Biochemist: The target is a helix-turn-helix type 11 domain-containing protein from Bacillota: MADTGRDIVEYLQEFHKEERTAIKGRELCVLFNLTEKQLRNVVSGLRQDGEAVCSSSYGYWYSTDPEDIEKTMRRLEGQVKNMNISIAGLKKVLMGGAK

The starting binder is a nanobody, numbered sequentially along its chain: EVQLVESGGGLVQPGGSLRLSCAASGFTFAPVTIIHWVRRAPGKGEELVARISLGNGNTYYADSVKGRFTISADISKNTAYLQMNSLRVEDTAVYYCARGFSRGNRPYSLSSLKHWGQGTLVTVSS

Where do they meet?

Structural biologist: On a mostly helical patch, where the target's acidic Asp7, Glu10 and Glu14 lie alongside its Tyr11, Phe15, Leu31 and Phe32. The binder's CDR1 loop covers Leu31 and Phe32, while CDR3 runs along the stretch from Asp7 to Phe15. All structures and outcomes here are predictions, so experiments could show something different. Each trial is compared with the best design so far, the parent sequence.

Biochemist: What does R106K do in CDR3?

Structural biologist: It is expected to leave affinity about the same, so the parent sequence stays. The binder's Arg106 rests against target Phe15, whereas lysine finds no lasting partner, and binder His115 stops packing against target Glu10. Those contacts seem dispensable here.

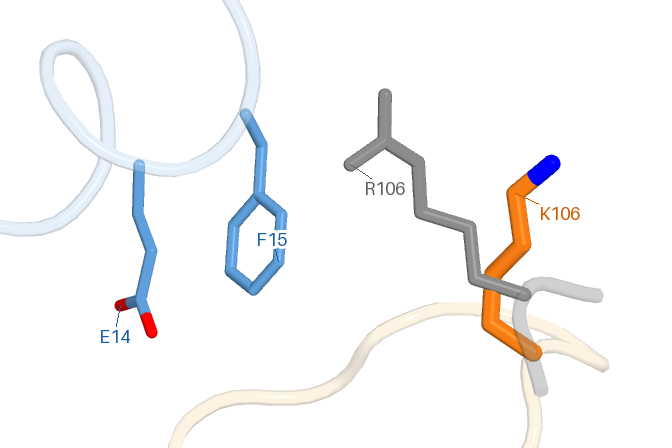
R106K near target Glu14 and Phe15, with the old side chain in gray, the new one in orange and target residues in blue. Dashes in these pictures mark polar contacts in a single prediction; the description keeps to bonds found in a majority of the models.

Biochemist: And S102E, in the same loop?

Structural biologist: That swap is computed to be unfavorable and is dropped. Serine and glutamate both only graze the target's Tyr11 and Phe15, so the contacts don't explain it. Extra negative charge may be unwelcome near an acidic helix.

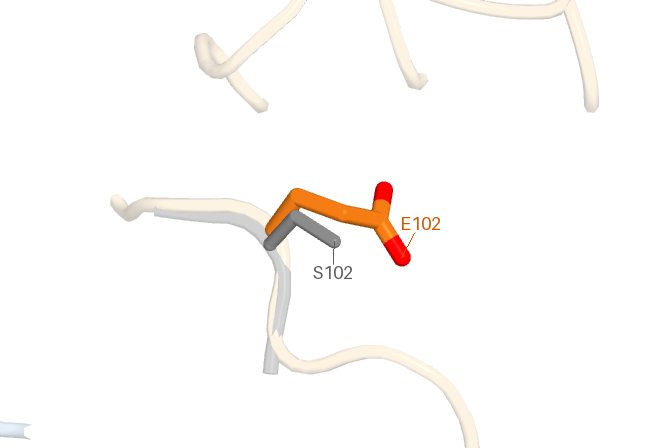
S102E, with no target residue near enough to be drawn.

Biochemist: What about I34V in CDR1?

Structural biologist: It is expected to enhance affinity, and Val34 enters the parent sequence. Neither residue keeps a contact with the target. The one new feature, binder Arg99 lying near the similarly charged target Arg6, hardly explains a gain. Perhaps removing a methyl group changes how the loops settle.

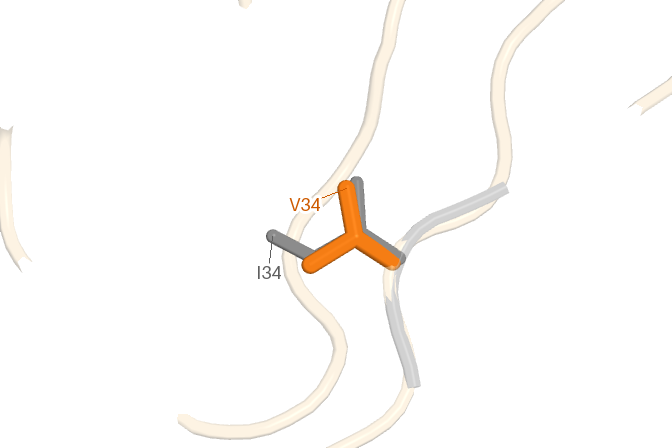
I34V, with no target residue within drawing range.

Biochemist: How does F101W+R103I fare in CDR3?

Structural biologist: The pair is expected to reduce affinity and isn't kept. The binder's Phe101 lies against target Asp7, Glu10 and Tyr11, and the larger tryptophan also reaches Phe15 and Phe32. Isoleucine preserves the packing of binder Arg103 against target Phe15, and binder Lys114 gains a salt bridge to target Glu14. Broader contact is therefore no guarantee, though this trial can't tell us which swap is responsible.

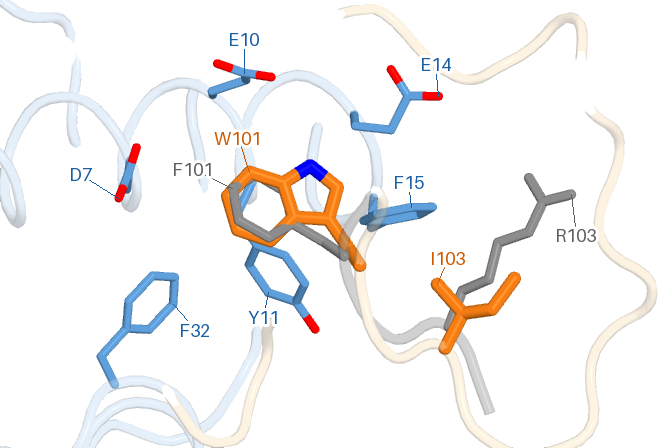
F101W+R103I with target Asp7, Glu10, Tyr11, Glu14, Phe15 and Phe32.

Biochemist: What happens with R99N+F101H?

Structural biologist: It is computed to be strongly unfavorable, so the parent sequence stands. Before the swaps, binder Arg99 forms salt bridges with target Asp7 and Glu10, and Phe101 packs along the same helix. Afterward, the binder can't be placed reliably. Losing a positive charge while making the ring more polar plausibly undermines this part of CDR3, but the effects aren't separated.

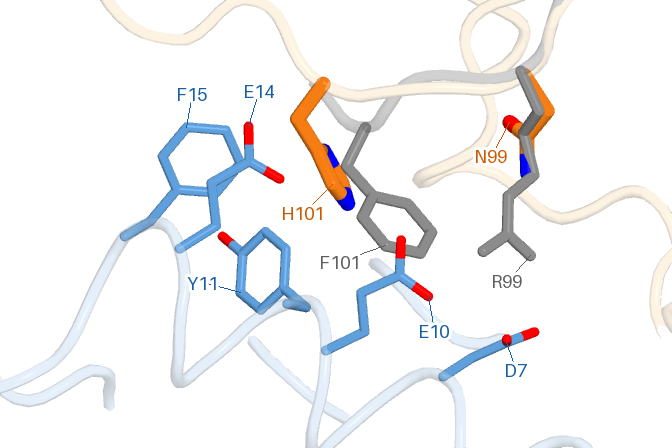
R99N+F101H laid onto the earlier design's pose, with target Asp7, Glu10, Tyr11, Glu14 and Phe15.

Biochemist: And F27N, back in CDR1?

Structural biologist: This one is expected to reduce affinity, and Phe27 stays. Its ring brushes the target's Asp3, Arg6 and Asp7, while asparagine holds no stable contact. The backbone hydrogen bond from binder Gly26 to target Arg6 also disappears. I infer that the bulky ring helps position CDR1.

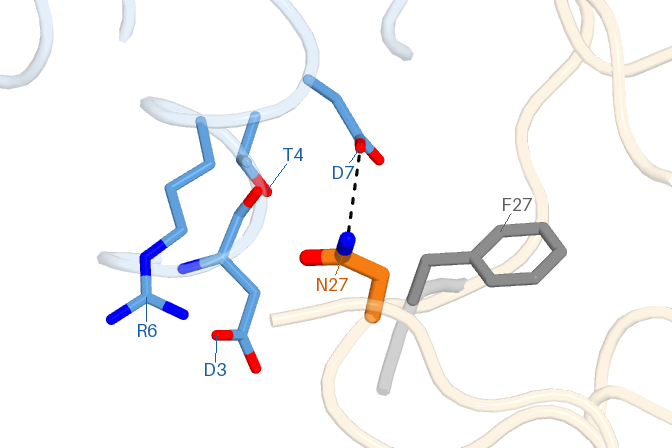
F27N with target Asp3, Thr4, Arg6 and Asp7.

Biochemist: What does R99K give?

Structural biologist: It is computed to be favorable and is carried forward. Where arginine pairs with the target's Asp7 and Glu10, lysine pairs with Asp7 alone and no longer sits close to target Arg6. Binder Arg103 gains a salt bridge to target Glu14, although binder Gly26 loses its hydrogen bond. Lysine's smaller charged group may let CDR3 lie better along the helix.

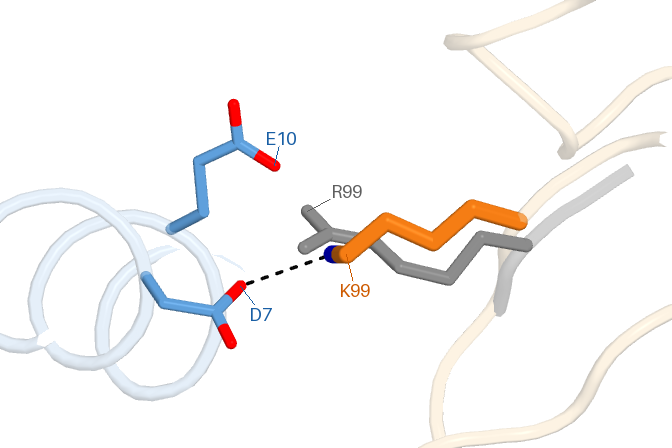
R99K with target Asp7 and Glu10.

Biochemist: How about V32L+S102P, with a swap in each contacting loop?

Structural biologist: That is expected to reduce affinity sharply and is discarded. The binder's Val32 nestles against target Tyr11, Leu31 and Phe32, with a backbone-to-backbone hydrogen bond to Leu31, while binder Ser102 just skims target Phe15. The variant has no trustworthy predicted arrangement. Leucine might crowd the hydrophobic patch, or proline might distort CDR3.

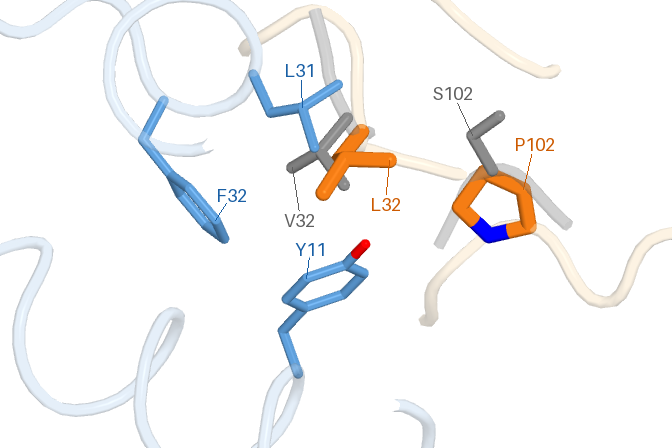
V32L+S102P with target Tyr11, Leu31 and Phe32.

Biochemist: And V32L+S102M?

Structural biologist: It too is computed to be strongly unfavorable and is dropped. Again the placement is too uncertain to say what replaces valine's contacts. Proline can't be the cause this time, so suspicion falls on the shared leucine, which is longer than valine and branches farther out. Still, both trials also replace binder Ser102, where glutamate alone is computed to be unfavorable.

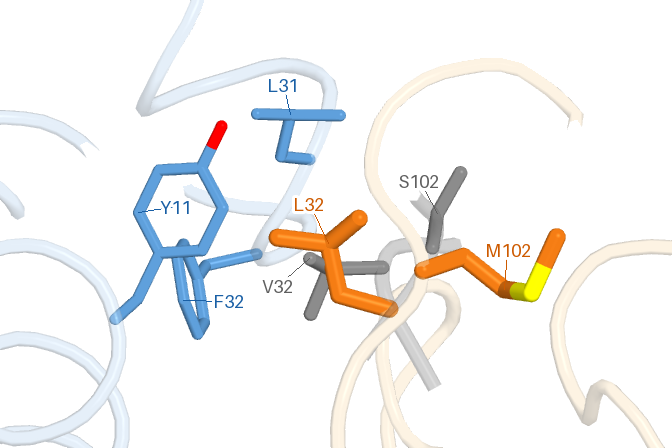
V32L+S102M with target Tyr11, Leu31 and Phe32.

Biochemist: What comes of T28L+R103H?

Structural biologist: Together they are expected to enhance affinity, and both join the parent sequence. In CDR1, Thr28 lightly touches target Asp3 and Asp7, and leucine is just as peripheral beside Thr4 and Asp7. In CDR3, histidine keeps the packing against target Phe15 and trades the Glu14 salt bridge for a hydrogen bond to target Tyr11. Binder Arg106 now pairs with Glu14, and binder Phe27 settles against target Asp7. A compact polar ring seems suited to those aromatic neighbors, but neither swap can be credited alone.

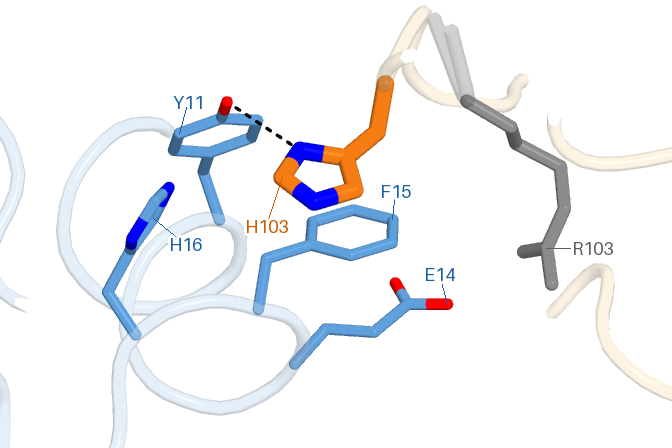
R103H with target Tyr11, Glu14, Phe15 and His16.

Biochemist: What about G100S in CDR3?

Structural biologist: It is computed to be roughly neutral, so glycine stays. Neither residue makes a persistent target contact, and the loop appears to have room for a small side chain.

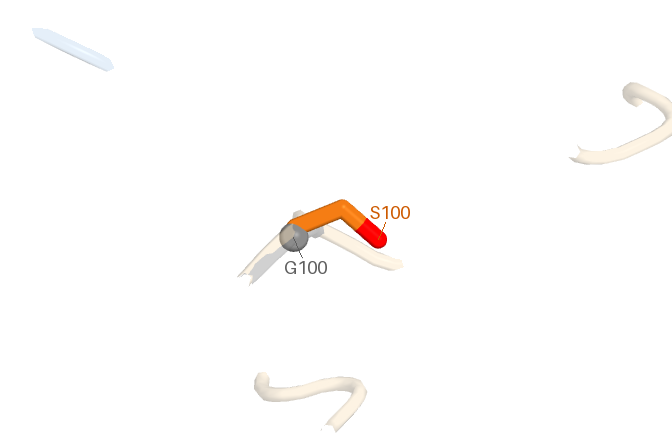
G100S, with no target residue close enough to show.

Biochemist: How does A30V+H103Y compare?

Structural biologist: Predicted affinity hardly moves, and the parent sequence is retained. Valine, like binder Ala30, leans on target Phe32. Tyrosine gives up histidine's hydrogen bond but packs against the target's Tyr11, Phe15 and His16, while binder Phe27 loses its packing against target Asp7. Gains and losses may cancel.

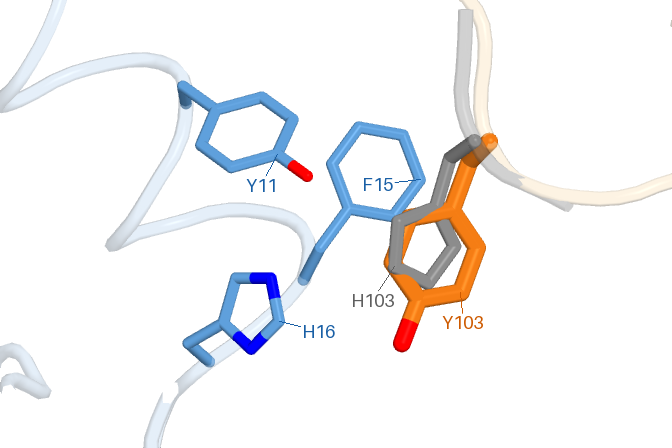
H103Y with target Tyr11, Phe15 and His16.

Biochemist: What does K99R do in this background?

Structural biologist: Restoring arginine is expected to reduce affinity greatly, so Lys99 remains. Arginine adds a salt bridge to target Glu10 alongside the one to Asp7. However, binder Phe27 loses its packing with target Asp7, binder Phe101 its packing with target Phe15, and binder Arg106 its bridge to target Glu14. Both direct comparisons favor lysine, suggesting that arginine's extra bridge comes at the expense of the overall fit.

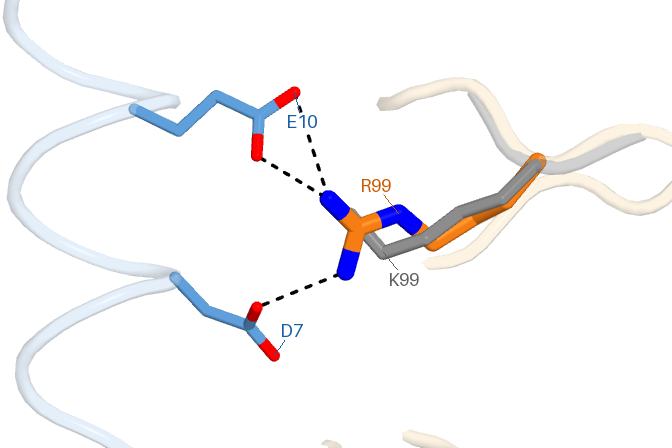
K99R with target Asp7 and Glu10.

Biochemist: And V32I+H103L?

Structural biologist: The combination is computed to be unfavorable and is set aside. Isoleucine keeps valine's packing and backbone hydrogen bond. Leucine still meets target Phe15, but its side chain can't hydrogen-bond to target Tyr11, and binder Arg106 loses its salt bridge. The missing polar contacts could matter, as could the added bulk at binder position 32.

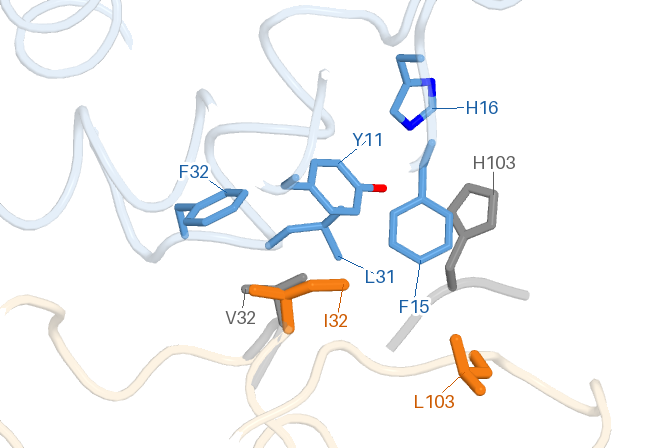
V32I+H103L with target Tyr11, Phe15, His16, Leu31 and Phe32.

Biochemist: What does A30V do by itself?

Structural biologist: Affinity is expected to be essentially unchanged, and Ala30 is kept. Either side chain rests on target Phe32. Binder Phe27's packing and Arg106's salt bridge both drop out without an evident penalty, which cautions against explaining other trials by those contacts alone.

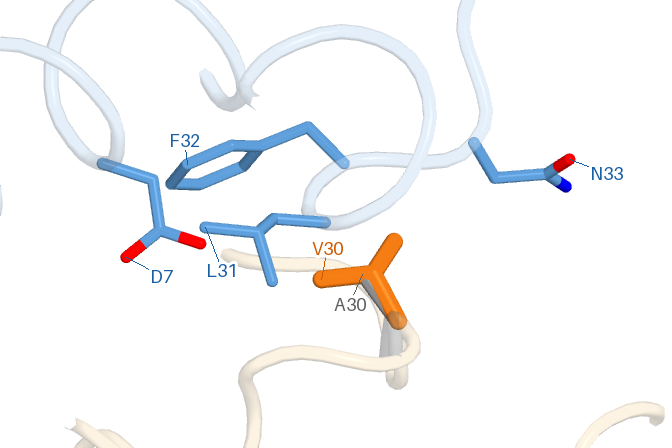
A30V with target Asp7, Leu31, Phe32 and Asn33.

Biochemist: And P31H, next door in CDR1?

Structural biologist: It is computed to be unfavorable, so proline stays. Pro31 sits against target Leu31. Histidine keeps that contact, packs against target Asn33 and hydrogen-bonds to the backbone of target Val30, while its own backbone bonds to Leu31 and Asn33. Binder Phe27 loses its packing against target Asp7. The new hydrogen bonds may not repay the cost of shedding water and giving up proline's rigidity.

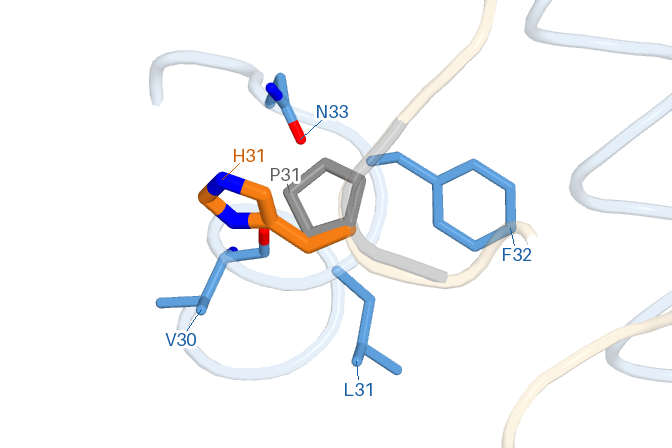
P31H with target Val30, Leu31, Phe32 and Asn33.

Biochemist: Which design comes out best overall?

Structural biologist: The one carrying T28L+I34V+R99K+R103H, which is computed to be far more favorable than the start and has a confidently predicted interface: EVQLVESGGGLVQPGGSLRLSCAASGFLFAPVTVIHWVRRAPGKGEELVARISLGNGNTYYADSVKGRFTISADISKNTAYLQMNSLRVEDTAVYYCAKGFSHGNRPYSLSSLKHWGQGTLVTVSS

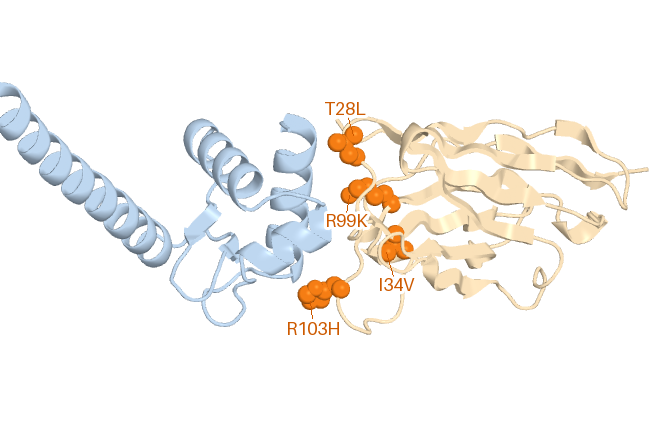
The whole final complex, with the target in pale blue, the binder in pale orange and side chains that differ from the start as orange spheres.

Biochemist: So what does this target want from a binder?

Structural biologist: The predictions favor compact hydrophobic residues in CDR1 against the target's Leu31 and Phe32: alanine or valine at 30, proline at 31, and valine at 32 with its backbone hydrogen bond. They also favor aromatic Phe27 at the edge and Val34 away from direct contact.

In CDR3, they favor Lys99 paired with target Asp7, Phe101 lying along the helix, and a polar ring at 103, histidine or apparently tyrosine, beside target Tyr11 and Phe15. Binder Arg106 and His115 supply polar partners for target Glu14 and Glu10.

They argue against arginine at binder position 99, glutamate at 102, asparagine at 27 and histidine at 31. Enlarging Val32 or replacing Phe101 also looks risky, though that evidence comes only from paired swaps. At this site, the predictions seem to favor side chains that let both loops fit together over those that simply add contacts.